Fitting an antibody to an Icd-like protein

The surface this antibody covers is mostly beta strand, with leucine, valine and alanine side chains lying among arginines and bordered by proline-containing loops. It belongs to the host cell division inhibitor Icd-like protein of Enterobacterales. Nothing here has been measured: both the structures and the outcomes are computed predictions.

Target sequence: MSDHTTPLTGRNSLTPNKFTWRFLAVSRSDRNAKPCRMSVEAPTECEARQVLAPHFILSLAARLPVQEATHA

Starting antibody Fv: VH: EVQLLESGGGLVQPGGSLRLSCAASGFSLSTSDMSWVRQAPGKGLEWVSAIFVELGLTYYADSVKGRFTISRDNSKNTLYLQMNSLRAEDTAVYYCVKISASGSEYYGFAYDSWGRGTTVTVSS VL: QSVLTQPPSVSEAPGQRVTIACSGSSSNIGGLDVSWYQQLPGKAPTLLIYYNNYRASGVSDRFSGSKSGTSASLAISGLQSEDEADYYCAAEGDDPVDIVFGGGTKVTVL

The two are predicted to dock like this:
Amino acid sequence: MSDHTTPLTGRNSLTPNKFTWRFLAVSRSDRNAKPCRMSVEAPTECEARQVLAPHFILSLAARLPVQEATHA
Amino acid sequence: EVQLLESGGGLVQPGGSLRLSCAASGFSLSTSDMSWVRQAPGKGLEWVSAIFVELGLTYYADSVKGRFTISRDNSKNTLYLQMNSLRAEDTAVYYCVKISASGSEYYGFAYDSWGRGTTVTVSS
Amino acid sequence: QSVLTQPPSVSEAPGQRVTIACSGSSSNIGGLDVSWYQQLPGKAPTLLIYYNNYRASGVSDRFSGSKSGTSASLAISGLQSEDEADYYCAAEGDDPVDIVFGGGTKVTVL
């Protein structure tokens, strides 16, 4: 029988807080394409934009909680 | 404090034109996404047009595409809706709306600030 | 061809709870975020709920929003006479730059 000692999590002040950043996005190569919705998890808007900005023109749409797939 | 004041409504015959204005204060139009929403008498809300600054794009409902033009003058901090070839079904109160964040730590962009509206009546 | 359907009216006694349904499709409510707007008689609309269930600043906790599948709901608890208004749900359309409003629901306090 192996038990886990439950660690205290989320208390480390060095762990960056993350958000889900939602954008409206239009392809830089086709300004007539329909805008689409894209999400990026990152600590800051600047970091989130760096993921998508090479290929898309972006308009910020939301700052949301990080999605927790394992919680009901 | 965000304030939006629409003007330029009135009585016009079918086929005529009007230019609506929305004077904005408390924020800069040069960095703000904006929209026009209308409400026919006794009816619900209908989206008309939007301007998205960072995208550099304007959008229109199918019912007004080709007849209406959304624009802005940043030096006057004023949003416009040029309405041409007006029809009876364009009769409505027209609202100027700022699309902005609502919330604090977590937020989403929504139609957060509305003007008081200006009335357009298209009648022969 | 409304994409979002609301009942035209609902009514309840003061202090009770009323629920307003907003029915959509997989292409709007099912995949997108819902907002709710209150329009008091003779006034411009004001934002109540954004991102399905977050209250806008200054909105009473008597208002709550929820979303499940292709449906959204606004609930008003502790109904008061000043809650008599039209209520609109909204979601982004096929293009995320569009917004589609429901037909509106008049709430009457009996």
């Amino acid at each position: 029988m192996s038990d886990h000692t439950t660690p205290l999590t989320g208390r480390n002040s060095l762990t960056p807080n993350k958000f889900t950043w939602r954008f409206l996005a239009v392809s830089r190569s086709d300004r007539n394409a329909k805008p689409c919705r894209m999400s990026v998890e990152a600590p800051t808007e600047c970091e989130a934009r760096q993921v998508l900005a090479p290929h898309f023109i972006l308009s910020l749409a939301a700052r949301l909680p990080v999605q927790e797939a394992t919680h009901a | 404090e965000v304030q939006l004041l629409e003007s330029g409504g009135g009585l016009v015959q079918p086929g005529g034109s009007l230019r609506l204005s929305c004077a904005a204060s408390g924020f800069s139009l040069s960095t703000s996404d904006m929209s026009w929403v209308r409400q026919a008498p006794g009816k619900g809300l209908e989206w008309v047009s939007a301007i998205f600054v960072e995208l550099g794009l304007t959008y229109y409902a199918d019912s007004v595409k080709g007849r209406f033009t959304i624009s802005r003058d940043n030096s006057k901090n004023t949003l416009y809706l040029q309405m041409n070839s007006l029809r009876a079904e364009d009769t409505a109160v027209y609202y100027c709306v700022k699309i902005s964040a609502s919330g604090s730590e977590y937020y989403g962009f929504a139609y957060d600030s509305w003007g008081r509206g200006t009335t357009v009546t298209v009648s022969s | 061809q409304s994409v979002l359907t609301q009942p035209p009216s609902v009514s309840e006694a003061p202090g009770q709870r009323v629920t307003i349904a907003c029915s959509g499709s997989s292409s709007n409510i099912g995949g997108l975020d819902v907002s709710w707007y209150q329009q008091l008689p003779g006034k411009a609309p004001t934002l109540l709920i954004y991102y399905n269930n977050y209250r806008a600043s200054g909105v009473s906790d008597r208002f709550s929003g929820s979303k499940s599948g292709t449906s959204a709901s606004l609930a008003i608890s502790g109904l008061q006479s000043e809650d008599e208004a039209d209520y609109y749900c909204a979601a982004e359309g096929d293009d995320p730059v569009d917004i589609v409003f429901g037909g509106g629901t008049k709430v009457t306090v009996l």

HC and LC mark the antibody's heavy and light chains, each numbered sequentially. Every mutant is built on the best design so far, called the parent sequence, and compared with it.

Problem: What happens when two side chains shrink, in HC L55S + Y107V?

Solution: The mutant comes out behind in the prediction. HC L55 rests against target V26, I57, L58 and S59, a patch that serine only grazes. HC V107 keeps the backbone hydrogen bond to target R63 but loses the ring's packing on target L60, A62 and R63. Either loss could be responsible.

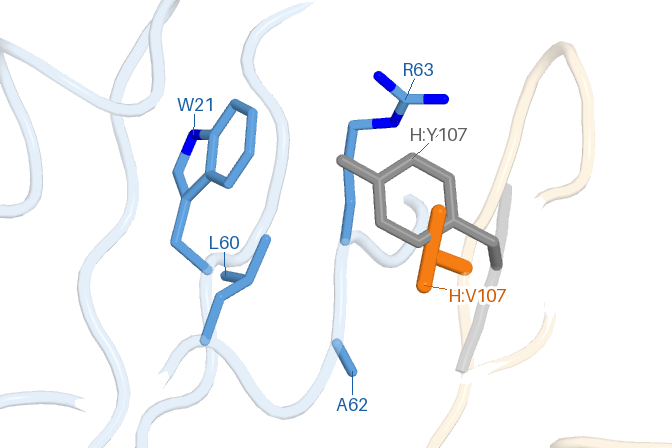
HC Y107V near target L60, A62 and R63, with the old side chain gray, the new one orange and target residues blue. Here and below, any dashes link polar atoms that lie close in one sampled model; a bond that most other predictions lack is treated as absent in the text.

Problem: How does HC Y107F + LC L32Y fare?

Solution: The pair is predicted to be tolerated, with no clear change, so the parent sequence stays. HC F107 keeps tyrosine's contacts and adds target A61, which suggests that the hydroxyl is dispensable. LC Y32 lies more fully against target R37 than leucine does, without evident benefit.

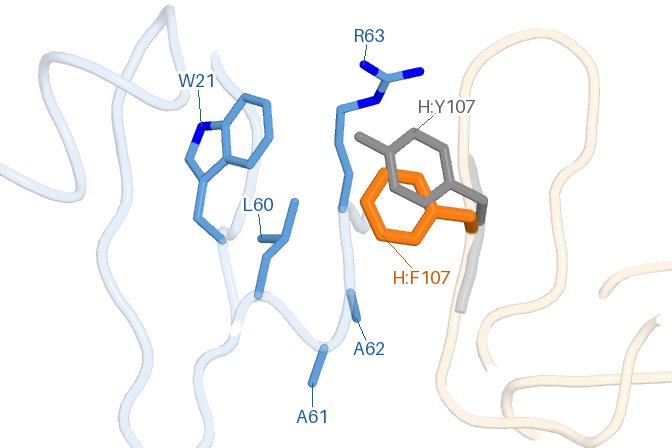
HC Y107F beside target L60, A61, A62 and R63.

Problem: What is the effect of HC I99Y + E105P?

Solution: It is predicted to be advantageous, and both swaps enter the parent sequence. Neither residue at HC 99 holds a steady target contact. At HC 105, proline trades packing on target F19 for target P16 and keeps the backbone hydrogen bond to target R63. HC G103 gains a bond to that arginine too, while HC F109 loses its bond to target A61. Proline may steady the CDR-H3 loop, though this pair cannot assign the credit.

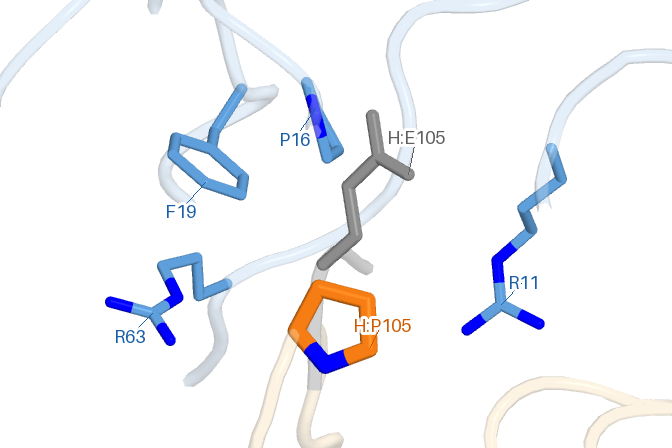
HC E105P near target P16, F19 and R63, with the old binder laid onto the new pose.

Problem: Where does HC Y107F + G108D leave the design?

Solution: It comes out ahead in the prediction, and both swaps are kept. HC F107 adds target L60 and A61 to the contacts tyrosine makes in this parent. HC D108 settles against target L64, which glycine only brushes, and HC F109 regains its backbone bond to target A61. The earlier neutral pair containing HC Y107F hints that aspartate matters, but neither swap is isolated.

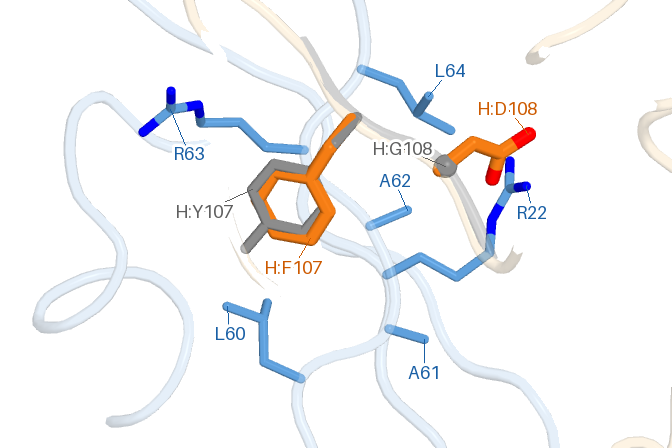
HC Y107F + G108D with target R22 and L60 through L64.

Problem: Does HC F52Y + D108T help or hurt?

Solution: The pair is predicted to be damaging and is dropped. Either ring at HC 52 meets target L24, but HC T108 only skims target L64, and HC F109 loses contact with target L24. Looser CDR-H3 packing is a plausible cause, although the added hydroxyl at HC 52 may contribute.

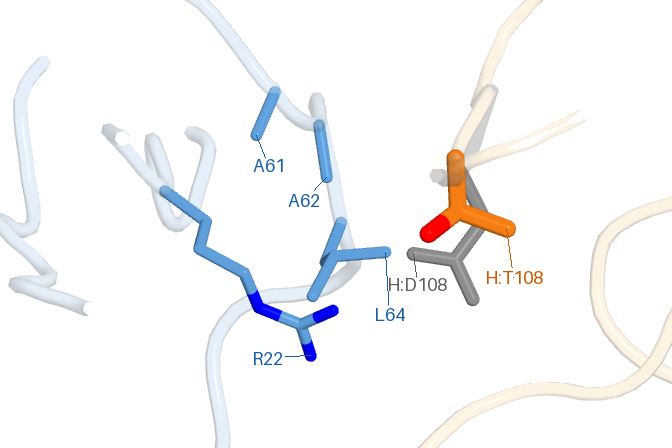
HC D108T near target R22, A61, A62 and L64.

Problem: What follows from replacing two aspartates, in HC D108L + LC D33Y?

Solution: This mutant falls behind in the prediction. HC L108 engages target A61 in place of L64, and LC Y33 cannot make aspartate's salt bridge to target R22. Hydrogen bonds from HC D33 to target S59, and from HC G103 and P105 to target R63, also vanish. The new contacts apparently do not repay these polar losses.

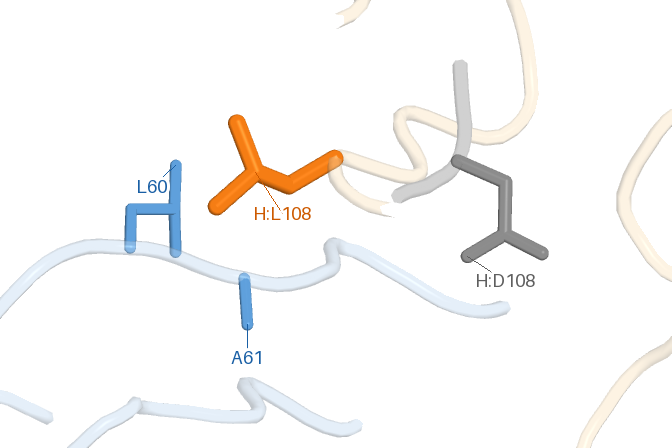
HC D108L beside target L60 and A61, with the old binder laid onto the new pose.

Problem: How does CDR-H2 respond to HC F52L + L57N?

Solution: The swaps are predicted to be severely damaging. In the parent sequence, HC F52 covers target L24, and HC L57 lightly touches target V26. The mutant cannot be placed reliably on the target, so lost hydrophobic cover is only a possible explanation.

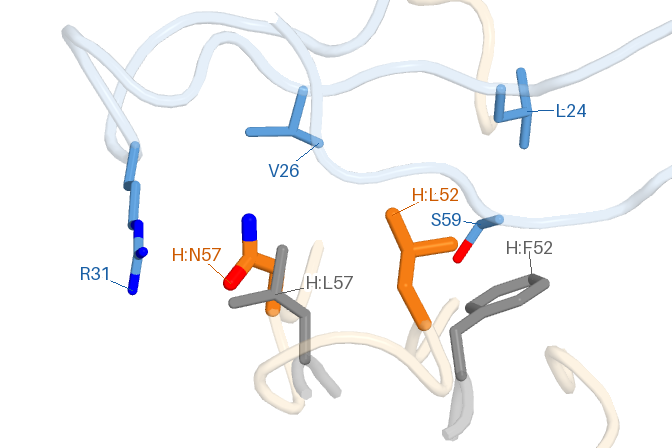
HC F52L + L57N with target L24, V26, R31 and S59.

Problem: What does HC A110T do alone?

Solution: It comes out ahead in the prediction and joins the parent sequence. Neither alanine nor threonine touches the target consistently, so the contacts do not explain the gain.

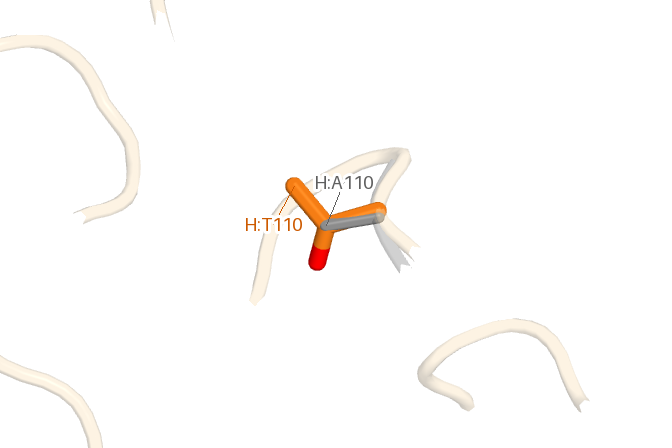
HC A110T, with no target residue close enough to draw.

Problem: What about changing charges with HC D33H + E54R?

Solution: The prediction puts this mutant far behind. In the parent sequence, HC D33 hydrogen-bonds to target S59, and HC E54 forms a salt bridge with target R49. An arginine facing that arginine would probably be repelled, but no dependable model of the complex emerges, and either swap could be at fault.

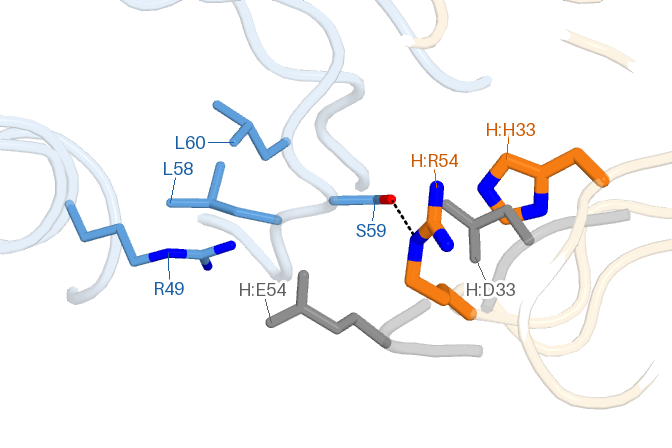
HC D33H + E54R near target R49, L58, S59 and L60.

Problem: What if HC P105E restores the original glutamate?

Solution: The reversal is predicted to be highly damaging. Glutamate keeps the backbone bond to target R63 but gives up packing on target P16, and HC G103 loses its bond to target R63 as HC S104 gains one. Because HC Y99 remains, this shows that the proline itself matters in the current parent sequence.

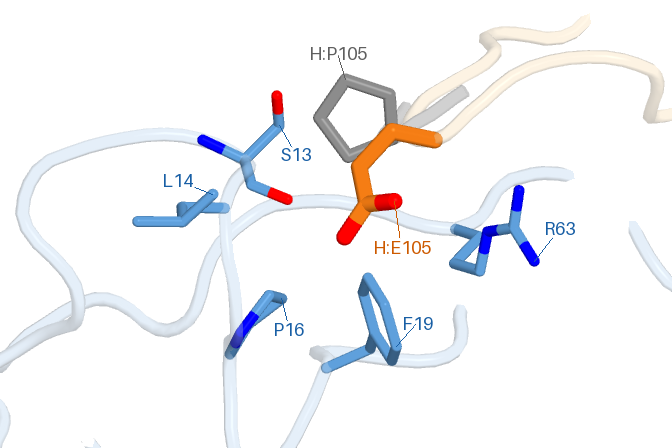
HC P105E near target P16, F19 and R63.

Problem: How do two leucines perform, in HC P105L + F107L?

Solution: They come out far behind in the prediction. HC L105 reaches target F19 but loses proline's contacts with target P16 and R63. HC L107 makes only glancing contacts and lacks the backbone bond to target R63. Hydrophobic character alone seems insufficient for this loop.

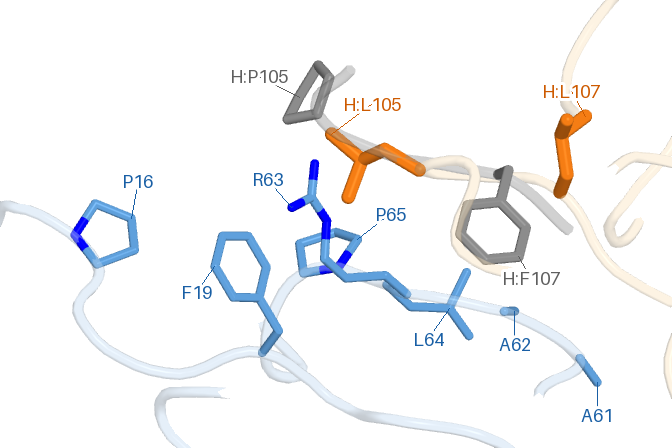
HC P105L + F107L with target P16, F19 and A61 through P65.

Problem: What comes of the single swap HC F107S?

Solution: It is predicted to be damaging. Serine keeps the backbone pairing with target R63 and adds a hydrogen bond to that residue's backbone, while HC D108 gains a salt bridge to target R22. The ring's packing on target L60, A62 and R63 is gone, however, and appears to be worth more than these polar gains.

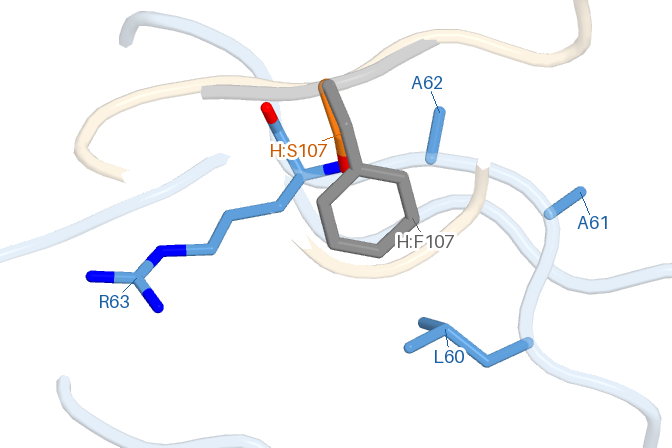
HC F107S beside target L60, A61, A62 and R63.

Problem: How does a longer acid, HC D33E, compare?

Solution: It lands far behind in the prediction. Glutamate loses aspartate's hydrogen bond to target S59, which HC E54 takes up. HC Y106 also loses its packing on target F19 and L64, and HC P105 its bond to target R63. With the charge unchanged, the extra methylene probably disturbs the wider fit.

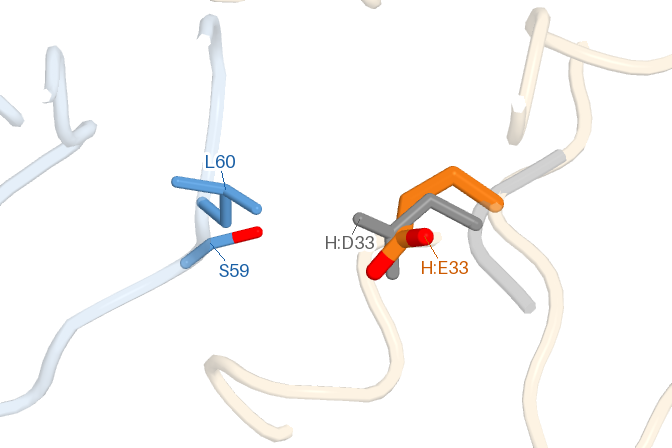
HC D33E near target S59 and L60.

Problem: What does a positive charge bring, in HC P105R?

Solution: This swap is predicted to be strongly damaging. Arginine loses the packing on target P16 and merely brushes target R63, which also loses its bond from HC G103. Charge repulsion may contribute, but glutamate fares badly too, so the missing proline ring is the likelier common cause.

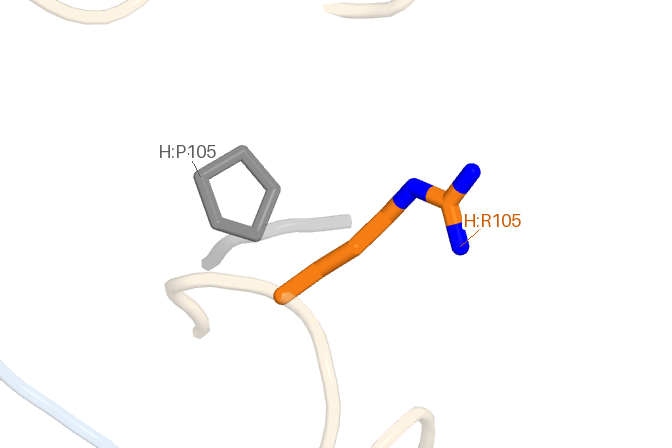
HC P105R, with the old binder laid onto the new pose and no target residue close enough to draw.

Problem: How does HC P105S + LC L32Y turn out?

Solution: It comes out far behind in the prediction, and the parent sequence stands. Both residues at LC 32 lie against target R37. HC S105, however, has no lasting target contact, HC G103 loses its bond to target R63, and HC Y106 loses target F19 and L64. Since LC L32Y is tolerated in an earlier pair, removing proline is the more probable cause.

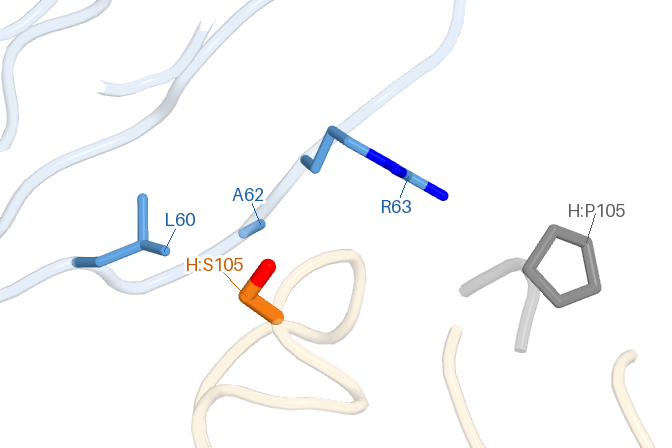
HC P105S with target L60, A62 and R63, the old binder laid onto the new pose.

The best design carries HC I99Y + E105P + Y107F + G108D + A110T. It comes out far ahead of the start in the prediction, with a confidently modelled interface.

Final sequence: VH: EVQLLESGGGLVQPGGSLRLSCAASGFSLSTSDMSWVRQAPGKGLEWVSAIFVELGLTYYADSVKGRFTISRDNSKNTLYLQMNSLRAEDTAVYYCVKYSASGSPYFDFTYDSWGRGTTVTVSS VL: QSVLTQPPSVSEAPGQRVTIACSGSSSNIGGLDVSWYQQLPGKAPTLLIYYNNYRASGVSDRFSGSKSGTSASLAISGLQSEDEADYYCAAEGDDPVDIVFGGGTKVTVL

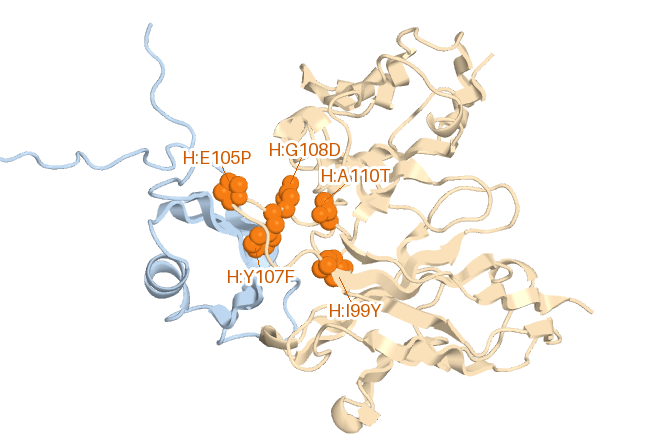
The whole final complex, with the target pale blue, the binder pale orange and side chains that differ from the start as orange spheres.

Against this target, the predictions favor a CDR-H3 that pairs backbone to backbone with target A61 and R63, through HC F109 and F107. They favor proline at HC 105 against target P16 and an aromatic ring at HC 107 over target L60 and A62. Aspartate at HC 108 and tyrosine at HC 99 are supported only by paired swaps, while threonine at HC 110 helps without a steady contact.

Around that loop, the favored design keeps hydrophobic HC F52 and L55 on the patch containing target L24 and V26, and the short acid HC D33 at target S59. The acids HC E54, LC D33 and LC E92 face target R49, R22 and R37 respectively, though none of these is tested alone. The predictions argue against replacing the proline, removing the ring at HC 107 or lengthening HC D33 and, less directly, against shrinking the CDR-H2 hydrophobic residues or giving up the salt bridges to target R49 and R22.